A nanobody interface with an alphaproteobacterial HPt domain

The target is an HPt domain-containing protein from Alphaproteobacteria, and the sequence used may represent only one of its domains. The binder is a 113-residue nanobody.

Target sequence: MISWRCREDSMMLELQDLVQRLEATGRQILETPTQLDLHRDLLQLIHQISVLARAPDLPLFLRSGAKDIETSAVRVARTLEAPASPDLAEIVREMQASLEALRSAIERGRA

Starting nanobody: DVQLVESGGGLVQPGGSLRLSCAASESDLSRFYSAWYRQGPGEQRELVAVIHPAGNTDYADSVKGRFTISRDNAKNMVYLLMSNLRPEDTAVYYCNRNDDGPWGQGTQVTVSS

In silico complex, binder last:
């Protein structure tokens, strides 16, 4: 048990890494929304999380959580395409809520 | 700490409907996932439905198409609408969220003719 490794463990680690990277990207957007490469970086992370959101081997809770992150991250990415939106900070905070909820679920499962 | 109070259970005939409610006293539901679980006689507690912060939901295969989870953030309420109930749905239903807090008392649903 403790020594076993499988595709689910690999996906869990990948999901944790994506959550951390999306959290960091969200902080950068709040700090400097006009910074170059933020939109491209976010789209790359969205692509990666979207694969996990559709993985049949991922437990139901984690898969739907990944889909929730995808939903909120897409909203952030679309807001970054528009000229300075007054709602950007609120939309980024929605993404952070999706990330925090999933991180908490993962930590509970490992505790 | 968050207190979760389940209500709305009862005795219902097969094919009937019930709506369960879960009241949260001190939390912002849009920042947390919320979930319903159930435990039948002699069975382990199982996840039935989940709603995540951005509104995405999912369901156990056994209830998909018959149960709907929803929430009202202004009232700090989470609901489980159960339709086309079957005797196999007989269980104590519990709500829970992001924390490791204790389970509530639950609400009994009994489906029998």
């Amino acid at each position: 048990m403790i020594s076993w490794r499988c595709r689910e463990d690999s996906m869990m680690l990948e999901l944790q890494d994506l959550v951390q990277r999306l959290e960091a990207t969200g902080r950068q957007i709040l700090e400097t929304p006009t910074q170059l490469d933020l939109h491209r970086d976010l789209l790359q992370l969205i692509h990666q999380i979207s694969v996990l959101a559709r993985a049949p081997d991922l437990p139901l809770f984690l898969r739907s959580g990944a889909k929730d992150i995808e939903t909120s991250a897409v909203r952030v990415a679309r807001t970054l395409e528009a000229p300075a939106s007054p709602d950007l900070a609120e939309i980024v905070r929605e993404m952070q809520a999706s990330l925090e909820a999933l991180r908490s679920a993962i930590e509970r499962g490992r505790a | 700490d968050v207190q979760l109070v389940e209500s709305g259970g009862g005795l219902v005939q097969p094919g009937g409907s019930l709506r369960l409610s879960c009241a949260a006293s001190e939390s912002d539901l849009s920042r947390f996932y919320s979930a319903w679980y159930r435990q039948g006689p002699g069975e382990q507690r199982e996840l039935v439905a989940v709603i995540h912060p951005a509104g995405n939901t999912d369901y156990a295969d056994s209830v998909k198409g018959r149960f709907t989870i929803s929430r009202d953030n202004a009232k700090n309420m989470v609901y489980l609408l159960m339709s086309n109930l079957r005797p196999e749905d007989t269980a104590v239903y519990y709500c829970n969220r992001n924390d490791d807090g204790p389970w509530g008392q639950g609400t009994q649903v009994t489906v029998s003719s």

Residues are numbered sequentially along each chain, not by an antibody scheme. The site is largely helical and spans two stretches of the target, Leu60 to Ser72 and Arg93 to Ala111. It combines a mostly nonpolar patch (Phe61, Gly65, Ala101, Leu102, Ala105) with polar residues such as Ser64, Asp68, Ser104 and Arg108. All structures and effects described here come from computation, and none has been measured. Each mutant alters the baseline, the best nanobody so far, which stays in place unless a mutant improves on it.

(1) With Y33Q, Y59G and D99W, predicted affinity is essentially unchanged. In CDR1, Tyr33 rests against target Phe61, Ala101 and Ala105 and hydrogen-bonds to Arg108, whereas glutamine only grazes Asp68. The pose shifts, and the new CDR3 tryptophan covers target Phe61, Ser64, Gly65, Asp68 and Leu102, perhaps compensating for the lost ring. Binder position 59 remains peripheral.

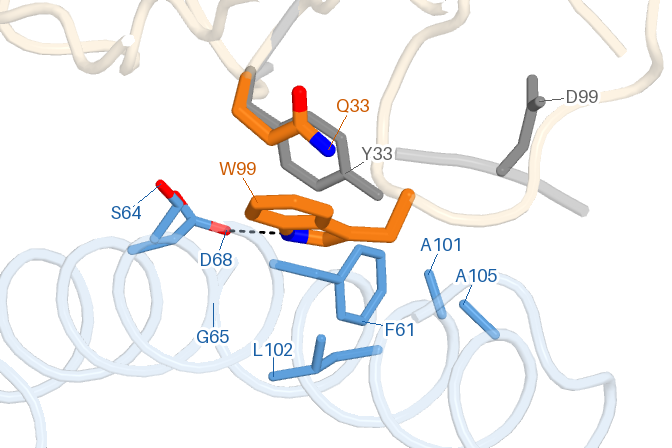
D99W and Y33Q near target Phe61, Asp68 and Leu102, with the old binder laid onto the new pose; old side chains are gray, new ones orange and target residues blue. Here and below, any dashes link polar atoms that lie close in one sampled model; a bond that most other predictions lack is treated as absent in the text.

(2) The S30G, Y33F and N56D mutant is a far poorer predicted binder, with no reliable pose. Phenylalanine lacks the hydroxyl that can bond to target Arg108. In CDR2, Asn56 hydrogen-bonds to target Asp68 and Thr71, so an aspartate there may be repelled by Asp68. Binder Ser30 has little contact to lose.

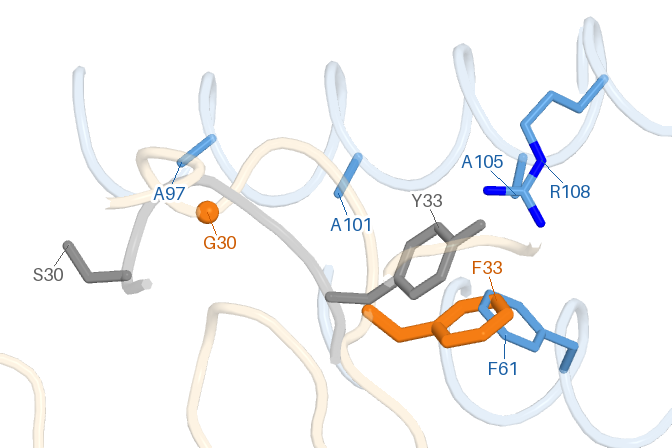
Y33F and S30G on the earlier pose, with target Phe61, Ala97 and Arg108.

(3) Y33I, P53G and D99L make binding much less likely, by the model, which cannot place the nanobody with confidence. The binder's Pro53 normally lies against target Ala97, Ser98 and Ala101. Glycine removes that packing surface and may loosen CDR2, while isoleucine lacks the flat face of Tyr33.

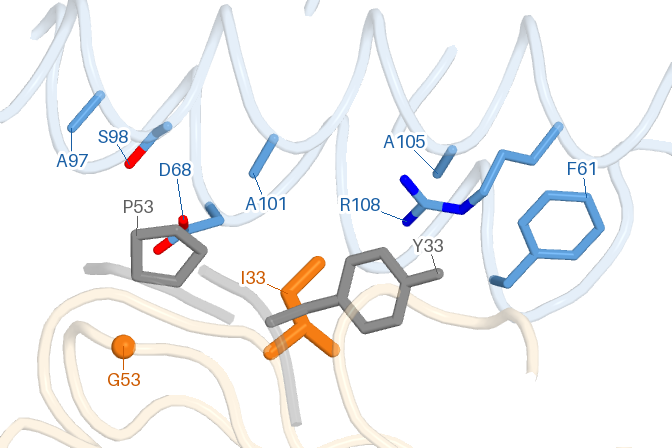
Y33I and P53G beside target Phe61, Ala97, Ser98 and Ala101.

(4) R31K, D58F and D99E sharply decrease predicted affinity and leave the pose uncertain. Of the three original residues, only Asp58 is well engaged, contacting target Leu60 and Ser64 and forming a salt bridge with Arg63. A bulky, uncharged ring there is a plausible cause, though it is not tested alone.

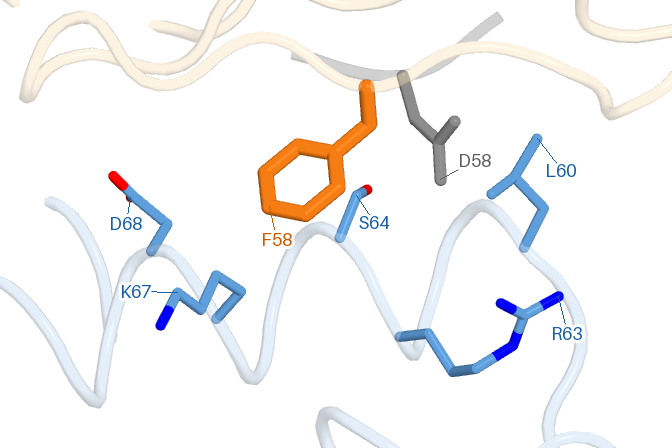
D58F with target Leu60, Arg63 and Ser64.

(5) Combining Y33I, P53K and N56D gives a much poorer predicted binder, again without a dependable pose. Besides removing the tyrosine and putting an acid near target Asp68, it introduces a long, charged side chain where proline fits against small target residues. Any of these could be responsible.

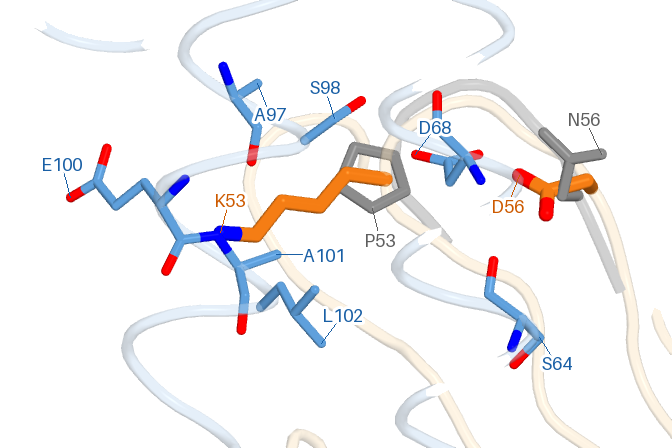
P53K and N56D on the earlier pose, with target Asp68, Ala97 and Ala101.

(6) For F32Y with R97P, predicted affinity decreases. Neither position contacts the target consistently, before or after, but binder Asn98 loses its packing against target Ala101. Proline may distort the base of CDR3 and displace its neighbour.

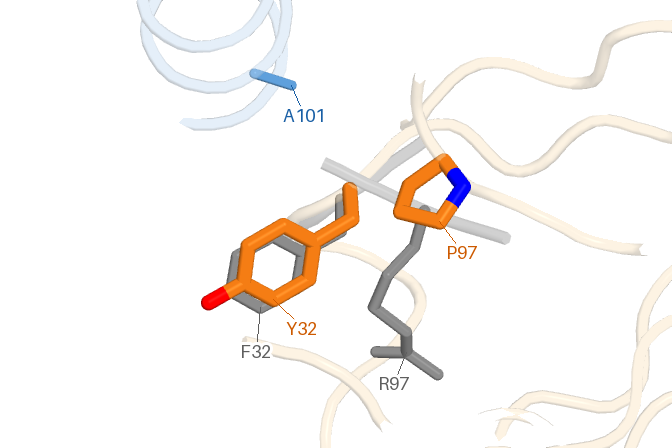
R97P and F32Y, shown with target Ala101.

(7) F32Y, N56S and N98Q yield a better predicted binder, which becomes the baseline. Ser56 gives up the bond to target Thr71 but hydrogen-bonds to both the side chain and backbone of Asp68, a role suited to a small hydroxyl group. Gln98 packs against target Ala101 and Ser104 and makes a backbone hydrogen bond with Arg108, while framework Tyr37 gains a bond to target Arg110. Tyr32 still makes no lasting contact, and its presence here suggests that R97P caused the previous decline.

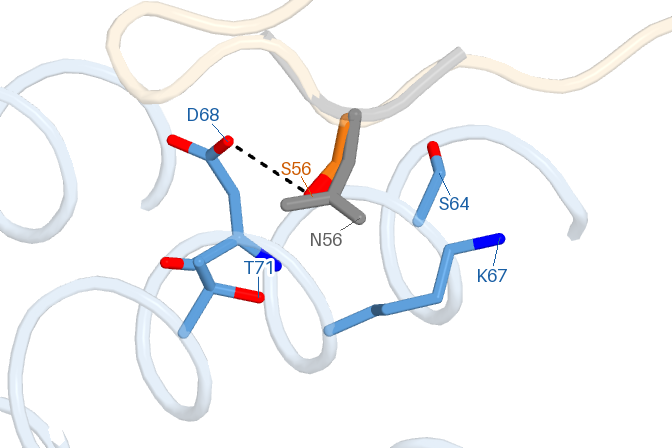
N56S with target Lys67, Asp68 and Thr71.

(8) After S34I, H52W and D99G, predicted affinity increases, and all three are carried forward. In CDR2, His52 contacts target Phe61, Ser64, Gly65 and Asp68. Tryptophan keeps this packing and the Ser64 hydrogen bond while extending to Ala101, Leu102 and Ala105. Ile34 and Gly99 have little or no contact, so broader nonpolar coverage by Trp52 is the likeliest explanation. Binder Arg31 also gains a bond to the backbone of target Arg93, and Gln98 one to Ser104, although the bond from Tyr37 to Arg110 disappears.

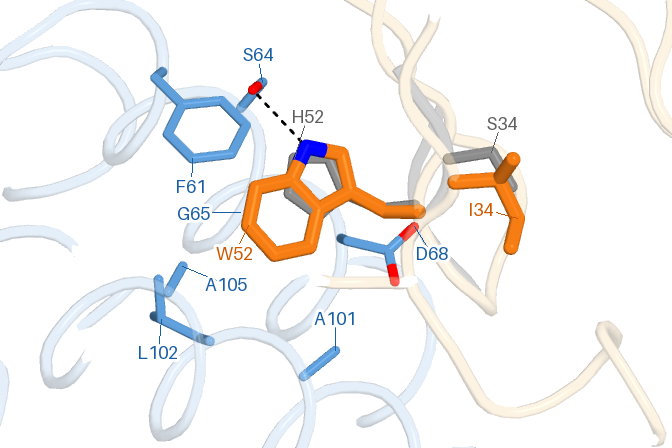
H52W and S34I, with target Phe61, Ser64, Gly65, Ala101, Leu102 and Ala105.

(9) The mutant carrying S30G, I34T and D100E is less likely to bind, by the model. Glu100 preserves the salt bridge to target Arg108, and the other two positions remain off the interface. However, binder Arg31 loses its bond to target Arg93, and Trp52 no longer reaches Ala105, which hints at an indirect effect on loop positioning.

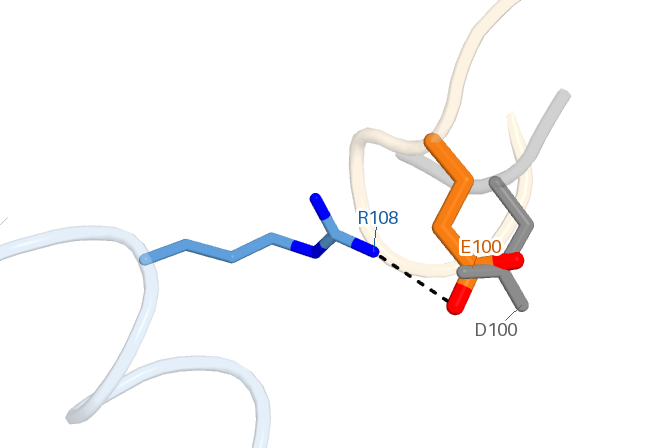
D100E beside target Arg108.

(10) P53R, S56A and Q98N produce a large decrease in predicted affinity. Arg53 forms a salt bridge with target Glu94 but leaves Ala101. Ala56 retains a backbone bond to target Asp68 but has no hydroxyl to offer, and the shorter Asn98 loses contact with Ala101 and Ser104. Binder Asp58 gains salt bridges to target Arg63 and Lys67, yet the added charge pairs apparently cannot replace close packing and hydrogen bonds.

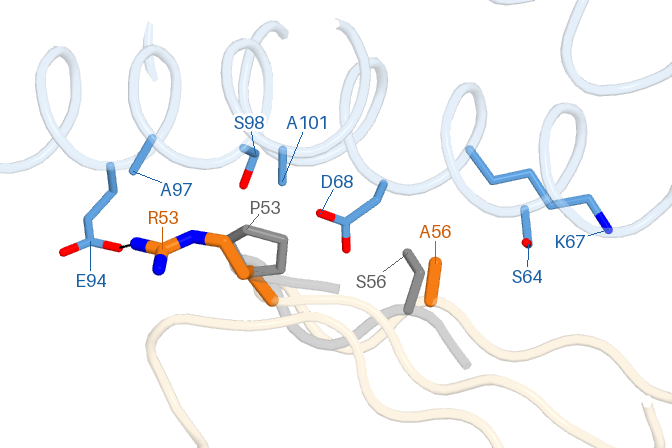
P53R and S56A with target Asp68, Glu94, Ala97 and Ala101.

(11) With Y33W, D58Q and Q98L, the nanobody is a far poorer predicted binder, and no convincing complex emerges. Tryptophan may not fit where tyrosine meets target Phe61, Ala101 and Ala105. Leucine cannot reproduce the side-chain bond of Gln98 to target Ser104, and Gln58 removes an acid near the target's Arg63 and Lys67.

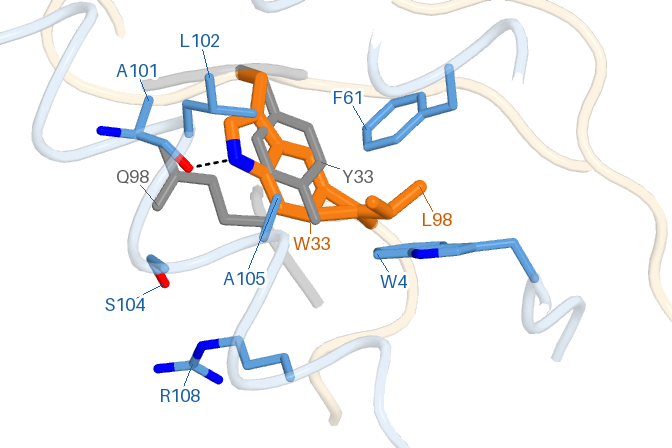
Y33W and Q98L with target Phe61, Ala101, Ser104 and Ala105.

(12) W52M and P53H leave the nanobody much less likely to bind, by the model, with its placement unresolved. Methionine is hydrophobic but lacks the broad ring and hydrogen-bond donor that Trp52 presents around target Phe61 and Ser64. Histidine may also crowd the target surface at Ala97 and Ala101.

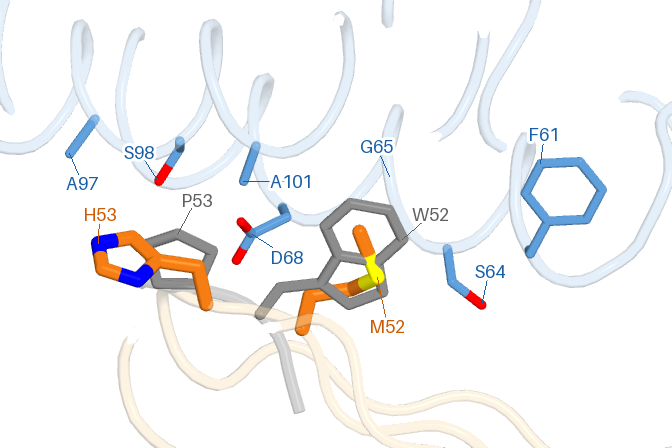
W52M and P53H with target Phe61, Ser64, Ala97 and Ala101.

(13) Under Y33G, S56D and T57R, predicted affinity falls steeply and no pose is trustworthy. Glycine eliminates the side chain that meets target Phe61, and aspartate again replaces a hydrogen-bond donor to Asp68 with a like charge. Binder Thr57 only brushes target Ser64, so its contacts say little about the arginine.

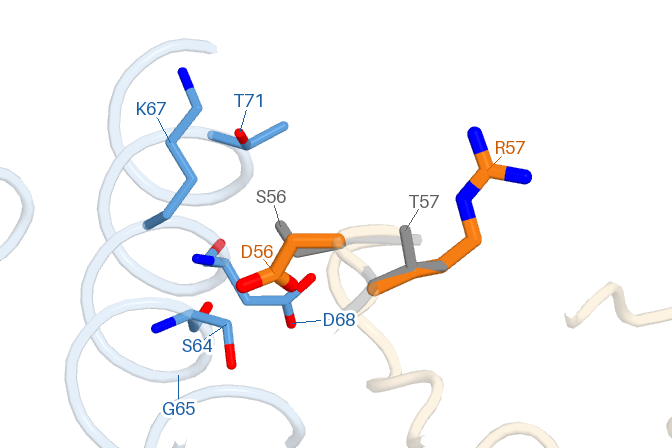
S56D and T57R on the earlier pose, with target Ser64, Lys67 and Asp68.

(14) D100R together with G101D increases predicted affinity, and this mutant becomes the baseline. Arg100 exchanges the salt bridge with target Arg108 for a hydrogen bond to Ser104, while binder Asp101 makes no persistent contact. Trp52 loses target Ala105, and Gln98 loses its backbone bond to Arg108. The contacts do not readily explain the gain, but the salt bridge is evidently dispensable here.

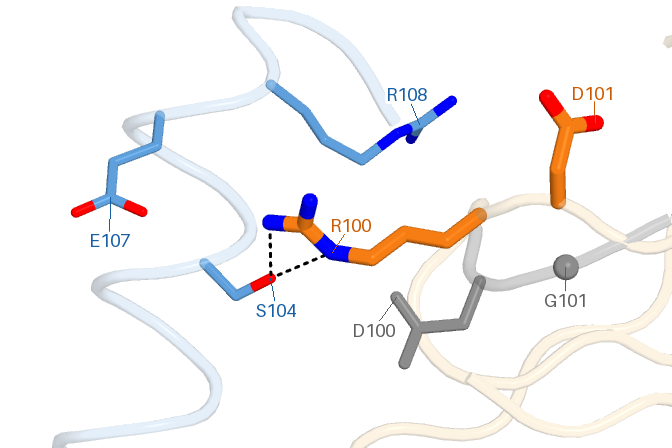
D100R and G101D with target Ser104, Glu107 and Arg108.

(15) The W52M, P53Y and G55D mutant is a much poorer predicted binder that lacks a credible pose. It removes the tryptophan ring and puts a large aromatic against target Ala97, Ser98 and Ala101. The binder's Gly55 bonds to target Asp68 through its backbone, so aspartate could both strain the turn and repel that partner.

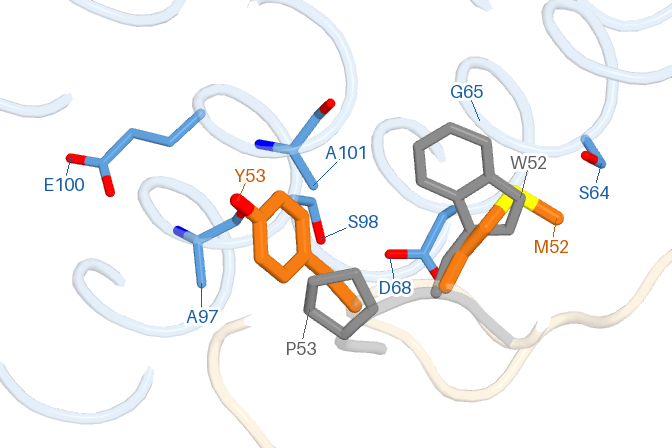
W52M and P53Y on the earlier pose, with target Ser64, Asp68, Ala97 and Ala101.

(16) R31Y and Y33T greatly decrease predicted affinity, and the nanobody adopts a different pose. Tyr31 loses the arginine's contacts with target Arg93 and Ala97 and merely skims Arg75. Thr33 bonds to target Asp68 instead of covering Phe61, Ala101 and Ala105, suggesting that the original residues help to orient the binder.

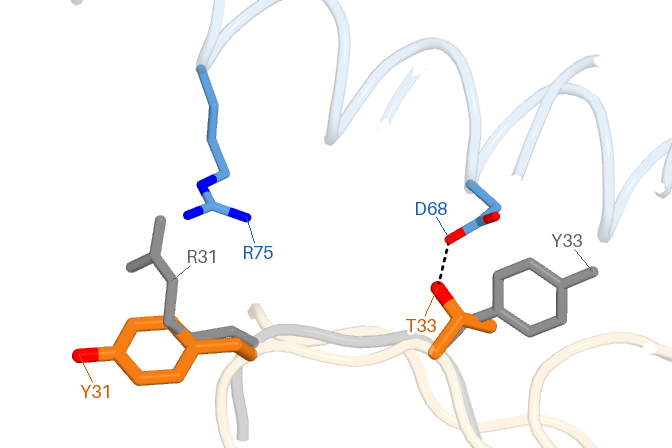
Y33T and R31Y with target Asp68 and Arg75, the old binder laid onto the new pose.

The best design is mutant 14, which carries F32Y, S34I, H52W, N56S, N98Q, D99G, D100R and G101D. It is a far better predicted binder than the starting nanobody, and its interface is modelled with confidence.

Final nanobody: DVQLVESGGGLVQPGGSLRLSCAASESDLSRYYIAWYRQGPGEQRELVAVIWPAGSTDYADSVKGRFTISRDNAKNMVYLLMSNLRPEDTAVYYCNRQGRDPWGQGTQVTVSS

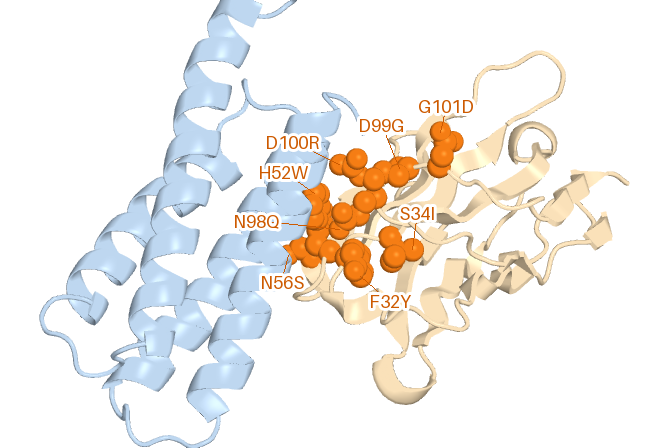
The final complex, with the target pale blue, the binder pale orange and side chains that differ from the start as orange spheres.

The predictions favor aromatic coverage of the target's nonpolar patch, with binder Trp52 and Tyr33 spanning Phe61, Gly65, Ala101, Leu102 and Ala105, and framework Leu47 and CDR2 Val50 also meeting Phe61. Compact Pro53 suits target Ala97, Ser98 and Ala101. Target Asp68 is best met by the backbone of binder residues 54 to 56 and a small neutral donor such as Ser56. At the edges, the model favors binder Arg31 toward target Arg93, Asp58 beside Ser64, and long hydrogen-bonding side chains, Gln98 and Arg100, toward Ser104.

The predictions argue against acids at binder positions 55 and 56, replacement of Pro53, Trp52 or Asp58, proline at 97, and trading packing for salt bridges. Loss of Tyr33 is tolerated only in the shifted pose that includes Trp99. Because every mutant combines several mutations, these preferences are inferences from patterns rather than isolated effects.